Scientist: The starting design is a 64-residue minibinder against a DUF177 domain-containing protein from Helicobacter.

Target sequence: MRIAFRKVYSGPKEIHCELDVDSSYIDEHEKAFLSGNIERVSPKLVKFQGKLYAKLELICVKSGEPFYKVIEQDLTLYFSDGIWNIQSQTLAIESLDVIEFFDGFIDFDFVLKSEIESIRLDYNVKE

Starting binder: PPPKKKTIRIRIYLPIYAEDKNGEIRKAKLIIETIYDDDDDGYEYLIYIFFDDEVRIILLLKIN

This is the structural model for those sequences.
Amino acid sequence: MRIAFRKVYSGPKEIHCELDVDSSYIDEHEKAFLSGNIERVSPKLVKFQGKLYAKLELICVKSGEPFYKVIEQDLTLYFSDGIWNIQSQTLAIESLDVIEFFDGFIDFDFVLKSEIESIRLDYNVKE
Amino acid sequence: PPPKKKTIRIRIYLPIYAEDKNGEIRKAKLIIETIYDDDDDGYEYLIYIFFDDEVRIILLLKIN
């Protein structure tokens, strides 16, 4: 799912992106999707605000054994067409997550894949 | 946790052509991920390549 950056307007627009089993990033027992709203916050910045859902097979770092986990989290992302000038940031927040892209498109399929890989590479322990 | 911590994550998505696991040159995305954590005054770098059907980790580095 790809959206042209310059076609994102200031009013919120609903988006939903789900990985297909055929993508090879998830198997038939896994699931992952992004769901939320995207809107322009400045000429150079677009905001996504929503939720990440993932049911993934992970590897326990203590035992080496596979286990399934459901991850549900709020997700706020900013998109910049080109380099983002962090020194101009005025938001008083604890964290900032910015994606810089250079081909004029926001590709939510790759965003979702990137989030999944970050989870897989994390410190996962079967509880 | 009480600390006023600022964590900044910048991810760069670059379209590239790269050799896959079978030796074929295909379209891919190069992901360069930088995380700054002002609590540790440290940087984390993650570089990887996405193909449609595979991910290849190139670098995972943590600097304090």

How does it sit?

Colleague: The binder's first strand pairs with a target strand through backbone hydrogen bonds at L96, V98 and E100. From it, binder R11 forms salt bridges with target D97 and E115. The binder's third strand lies against the target helix bearing F110, K113, S114 and E117. All structures here are generated by modelling, and every effect on binding is predicted from them, not measured.

Scientist: Take F51K first. Binder F51, in the third strand, makes a backbone hydrogen bond to target Y25.

Colleague: The modelled interaction gets weaker, and no reliable pose emerges. Lysine could make the same backbone bond, so that contact doesn't explain the loss. The starting design remains the baseline.

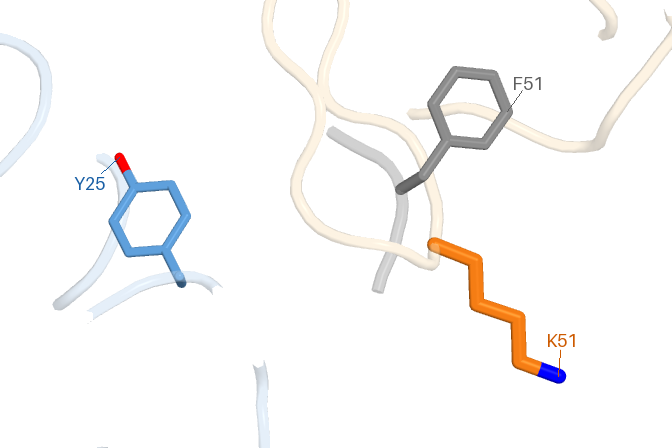
Binder mutation F51K near target Y25, with the old side chain gray, the new one orange and target residues blue. Throughout, dashed lines are the polar contacts of just the one model drawn; the discussion ignores those that don't recur across predictions.

Scientist: Next door, binder F50 packs against target Y25, F110, K113, S114 and E117. What does F50A do?

Colleague: Predicted affinity decreases, again without a trustworthy placement of the binder. A lone methyl group is probably too small to cover that patch of helix and loop. The baseline stays.

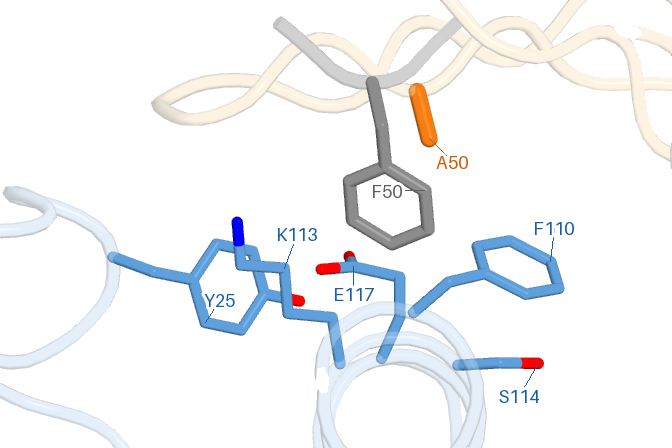
F50A with target Y25, F110, K113, S114 and E117.

Scientist: And Y13F? Binder Y13, in the first strand, touches target I99, F110 and V111, and its backbone pairs with E100.

Colleague: The modelled interaction gets stronger, making this variant the baseline. F13 keeps those contacts and adds target F101. The site is hydrophobic, so removing the hydroxyl likely avoids burying a polar group and lets the ring settle in.

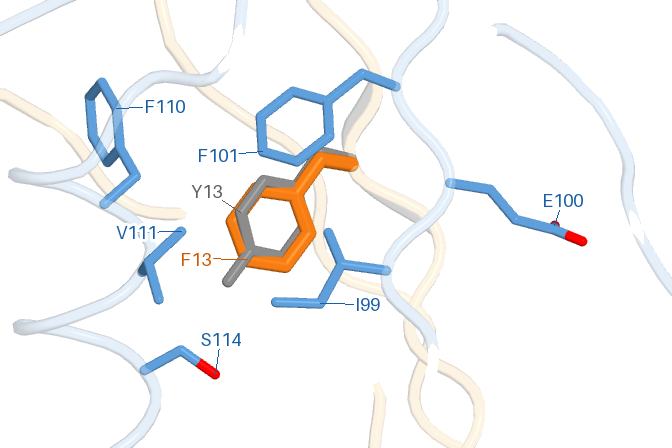
Y13F among target I99, E100, F101, F110, V111 and S114.

Scientist: What about I12Y with D53Q? Binder I12 rests on target F102, while D53, in a loop, only grazes target S23 and S24.

Colleague: Together they decrease predicted affinity and are dropped. Y12 packs against target E100 and F102, and Q53 hydrogen-bonds to S24, but binder D52 loses its backbone bond to target K113. That loss may contribute, though neither mutation can be blamed individually.

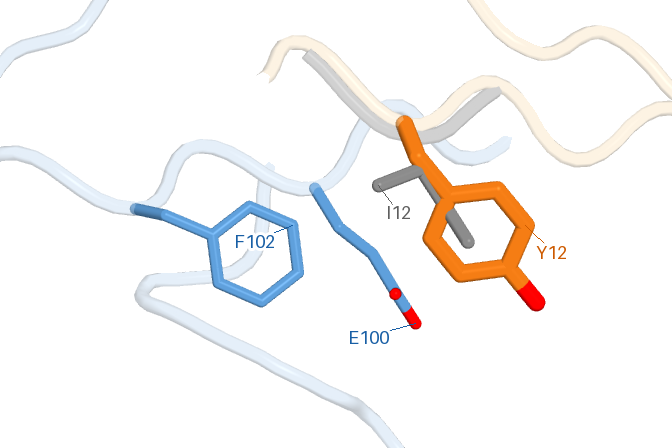
I12Y beside target E100 and F102.

Scientist: Binder K6 lies in the loop before the first strand, brushing target E94 and S95. How does K6Y fare?

Colleague: Predicted affinity is essentially unchanged, so lysine stays. Y6 packs on target I93 and E94, and elsewhere binder E33 and F50 gain contacts with target S118 and E117, respectively. Extra contacts at the fringe may simply be worth little.

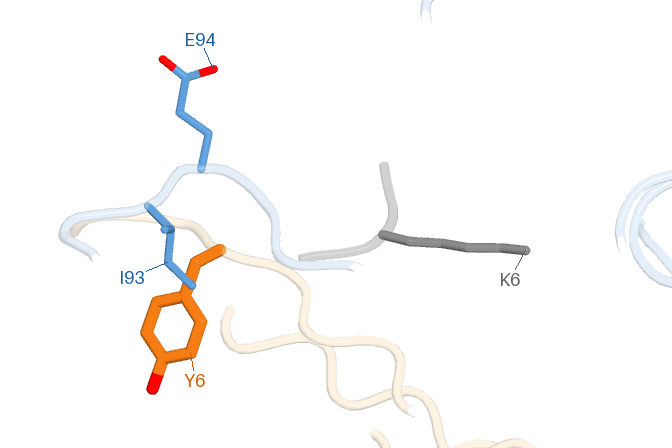
K6Y near target I93 and E94, with the old binder superimposed on the new pose.

Scientist: Then D52I, at the binder loop residue whose backbone hydrogen-bonds to target K113?

Colleague: The modelled interaction holds steady, and so does the baseline. I52 makes the same backbone bond, which presumably explains why swapping an acid for a hydrocarbon matters so little.

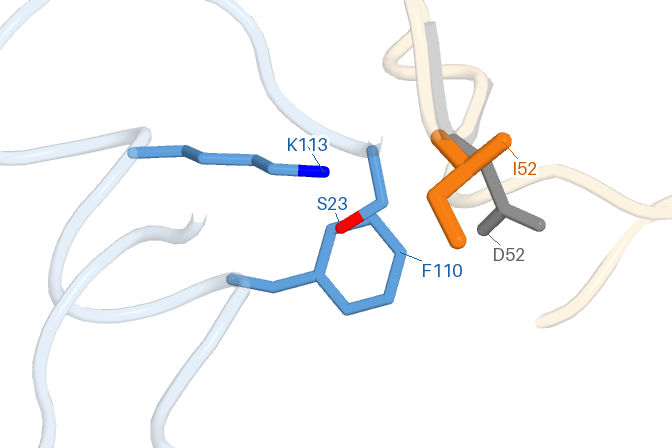
D52I with target S23, F110 and K113.

Scientist: Consider I12Q and K29Y together. Binder I12 touches target F102. K29, in the binder's second strand, forms a salt bridge with target D103 and leans on F110.

Colleague: Predicted affinity increases, and both mutations join the baseline. Q12 still touches target F102 and now packs against and hydrogen-bonds to E100. Y29 trades the salt bridge for a hydrogen bond to target D103 and packs on D107 and F110. Binder I8 also gains contact with target L96, and F50 with E117. Both new side chains can combine packing with hydrogen bonding, which may suit this mixed aromatic and acidic surface, but the credit belongs to the pair.

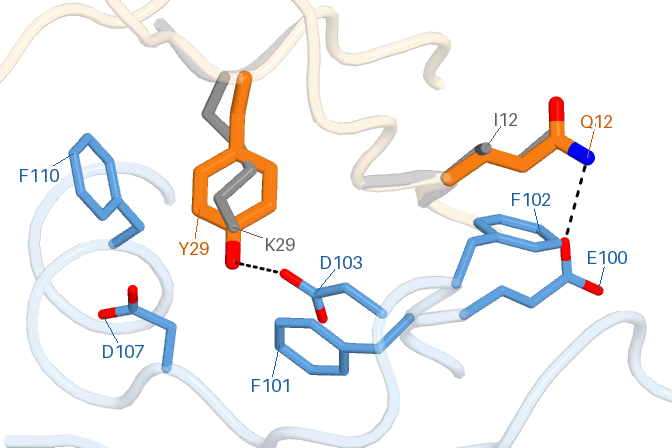
K29Y and I12Q with target E100, F101, F102, D103, D107 and F110.

Scientist: What happens with F50L? The binder's phenylalanine is still against target Y25, F110, K113, S114 and E117.

Colleague: This gives a stronger modelled interaction and is carried forward. L50 keeps all those partners except E117, while binder Y29 moves its hydrogen bond from target D103 to D107. Given the alanine result, I infer that this site needs hydrophobic bulk, and that a branched side chain fits better than a flat ring.

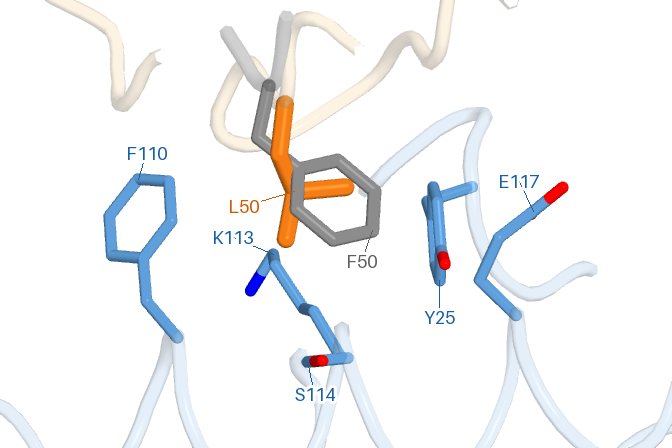
F50L against target Y25, F110, K113, S114 and E117.

Scientist: Binder T7, at the start of the first strand, pairs through its backbone with target L96. What comes of T7K?

Colleague: There is no real change in predicted affinity, and threonine is retained. K7 pairs with target E94 as well as L96. These are backbone bonds, so side-chain identity probably counts for little.

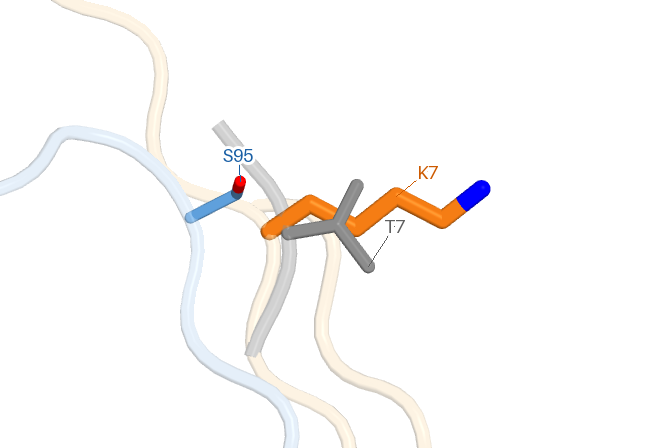
T7K beside target S95.

Scientist: And P15E, at that strand's other end? Binder P15 has only glancing contact with target F102 and D103.

Colleague: The modelled interaction is about as strong as before, so the baseline stands. E15 puts a negative charge near target D103, while binder Y29 regains its bond to that residue. Any repulsion may be softened by water at this edge.

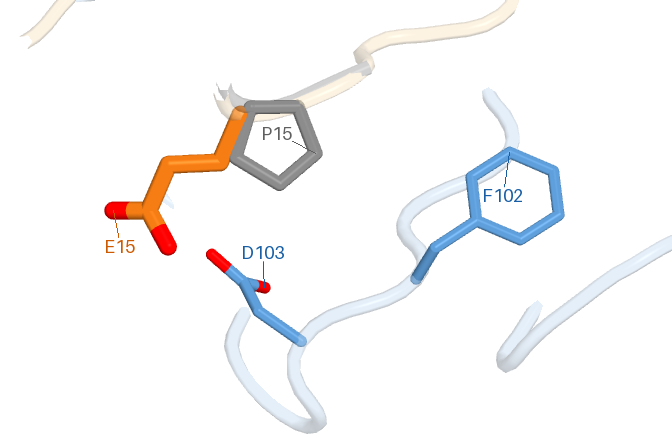
P15E near target F102 and D103.

Scientist: How about F13W? Binder F13 now packs among target I99, F101, F110, V111 and S114, with its backbone paired to E100.

Colleague: Predicted affinity decreases sharply, and phenylalanine stays. W13 has the same partners, and contacts even appear elsewhere, including binder D52 with target F110 and binder I57 with target L121. The contacts alone don't explain the drop. Plausibly the larger indole crowds the pocket, and its NH, like tyrosine's hydroxyl, is poorly suited to it.

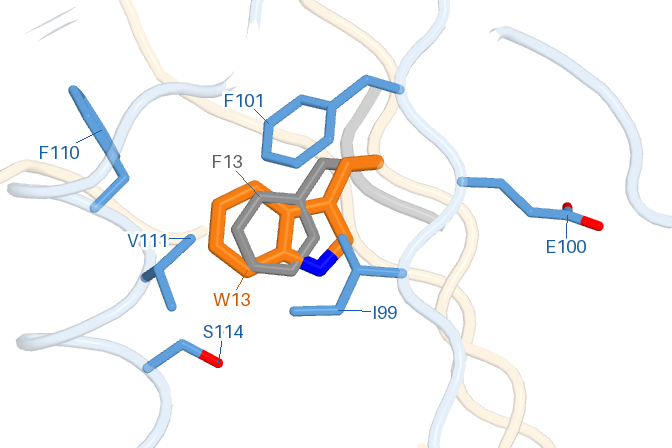
F13W among target I99, E100, F101, F110, V111 and S114.

Scientist: In the binder's fourth strand, V55 touches target E117. What is the effect of V55A?

Colleague: It leaves the modelled interaction much the same and isn't adopted. A55 still reaches target E117, and binder I57 picks up target L121. Valine's extra bulk seems dispensable here.

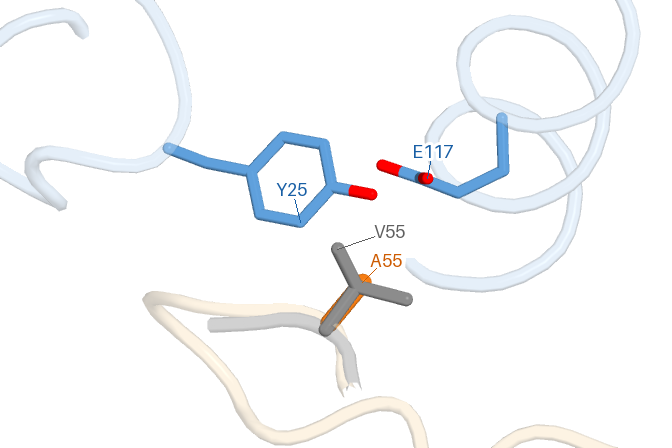
V55A with target Y25 and E117.

Scientist: Binder I10, midway along the first strand, packs on target W84 and E100. What does I10R bring?

Colleague: A much weaker modelled interaction, so isoleucine remains. The binder takes a different pose, where R10 forms salt bridges with target D97 and E115, packs on I99 and hydrogen-bonds to S114. Those are binder R11's partners in the baseline, which suggests the strand has slipped out of register. Attractive salt bridges evidently needn't compensate for a disturbed fit.

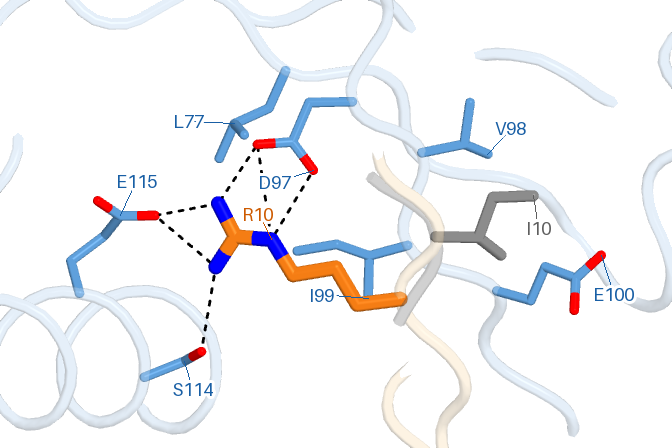
I10R with target L77, D97, V98, I99, E100, S114 and E115.

Scientist: What of K4P with D52Y, both in binder loops? K4 has no stable target contact, and D52 now just skims target S23, Y25, F110 and K113.

Colleague: Predicted affinity stays level, and neither is kept. P4 grazes target E94, while Y52 packs on S23 and makes the backbone bond to K113. As with isoleucine, position 52 appears tolerant of a very different side chain.

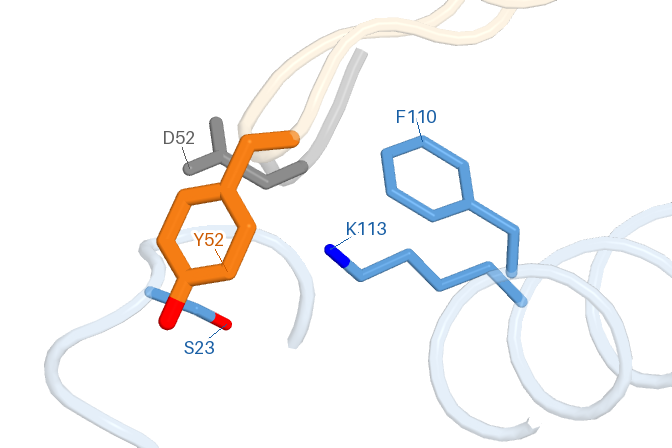
D52Y near target S23, F110 and K113.

Scientist: Binder Y29 hydrogen-bonds to target D107 and packs against D107 and F110. Where does Y29F leave things?

Colleague: The modelled interaction is neither stronger nor weaker, and the baseline keeps tyrosine. F29 loses the hydrogen bond but preserves the packing, suggesting that the ring matters more than the hydroxyl.

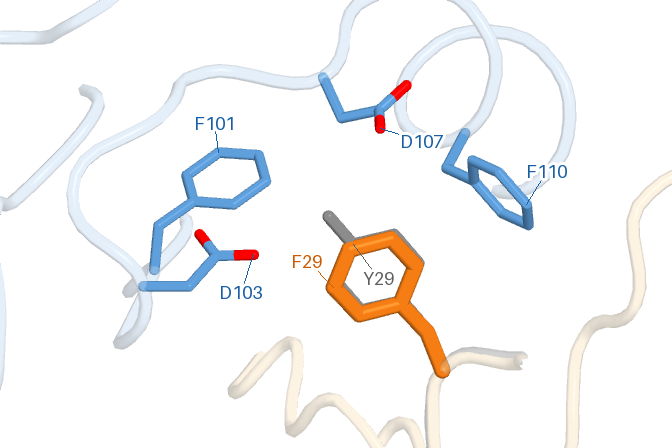
Y29F with target F101, D103, D107 and F110.

Scientist: Suppose T7K is combined with L14I. Binder T7 pairs with target L96, and L14, in the same strand, rests on target F102.

Colleague: Predicted affinity hardly moves, so the baseline holds. K7 again adds backbone pairing with target E94, and I14 still rests on F102. Leucine and isoleucine probably offer that ring a similar nonpolar surface.

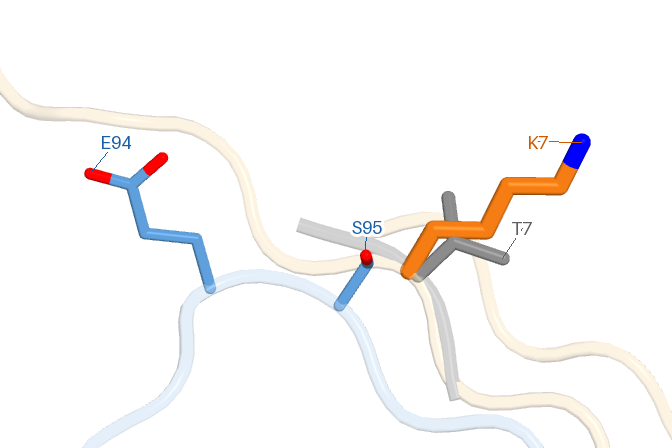
T7K beside target E94 and S95.

Scientist: And Y29W, replacing the binder tyrosine that lies against target D107 and F110 and hydrogen-bonds to D107?

Colleague: Here the modelled interaction gets weaker, and the variant is set aside. W29 keeps the packing and reaches target F101, but lacks the hydrogen bond. Phenylalanine lacks it too without a predicted penalty, so the indole's size or shape is the likelier problem.

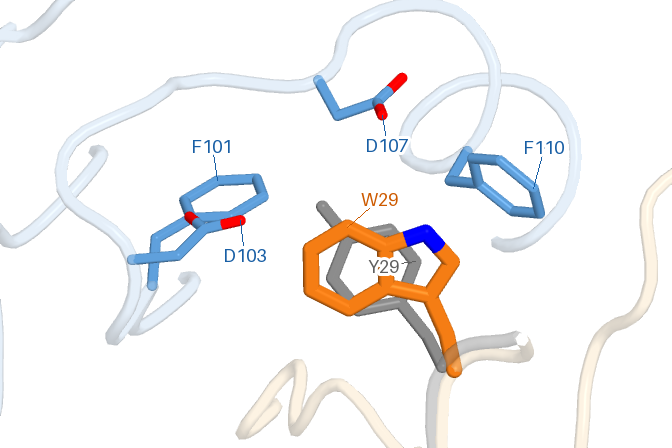
Y29W with target F101, D103, D107 and F110.

Scientist: What about Q12V with F51Y? Binder Q12 hydrogen-bonds to target E100 and touches F102, while binder F51 now lightly brushes target F110 and K113.

Colleague: Predicted affinity is about the same, and the baseline is unchanged. V12 keeps target F102 but loses the bond to E100, and binder I10 also loses its E100 contact. Y51 skims target Y25, F110 and K113. The glutamine's hydrogen bond may be dispensable, although the mutations could offset each other.

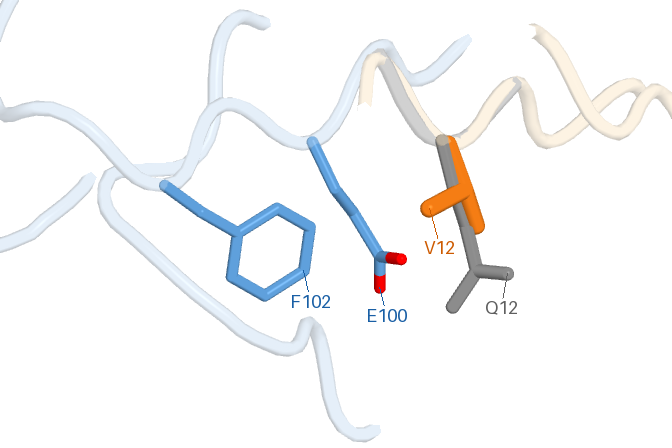
Q12V beside target E100 and F102.

Scientist: Which design comes out best overall?

Colleague: The one carrying I12Q, Y13F, K29Y and F50L. Its predicted affinity is far higher than the starting design's, and its interface is modelled with confidence.

Final binder: PPPKKKTIRIRQFLPIYAEDKNGEIRKAYLIIETIYDDDDDGYEYLIYILFDDEVRIILLLKIN

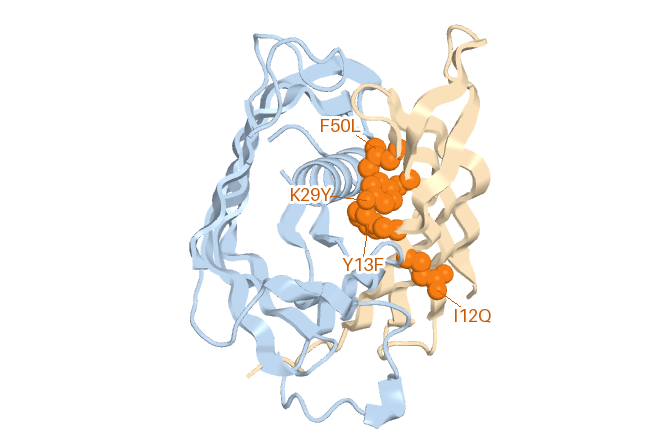
The whole final complex, with the target pale blue, the binder pale orange and side chains that differ from the start as orange spheres.

Scientist: So what does this target want from a binder?

Colleague: The predictions favor a strand paired in register with target L96, V98 and E100. On it, binder R9 and R11 meet the target acids D97 and E115, though neither arginine is varied here. Binder I8 and I10 supply nonpolar packing against target I86 and L96, and W84, respectively.

Beyond that, they favor side chains of the right size around target F110: phenylalanine at binder position 13, leucine at 50, and tyrosine or phenylalanine at 29. Positions 12 and 14 cover target F102, with glutamine or valine apparently acceptable at 12 and leucine or isoleucine at 14. Binder positions 6, 7, 15, 52 and 55 tolerate the substitutions tried.

The predictions argue against tryptophan at 13 or 29, alanine at 50, lysine at 51, arginine at 10, and I12Y combined with D53Q. On this surface, a good fit appears to matter more than extra contacts.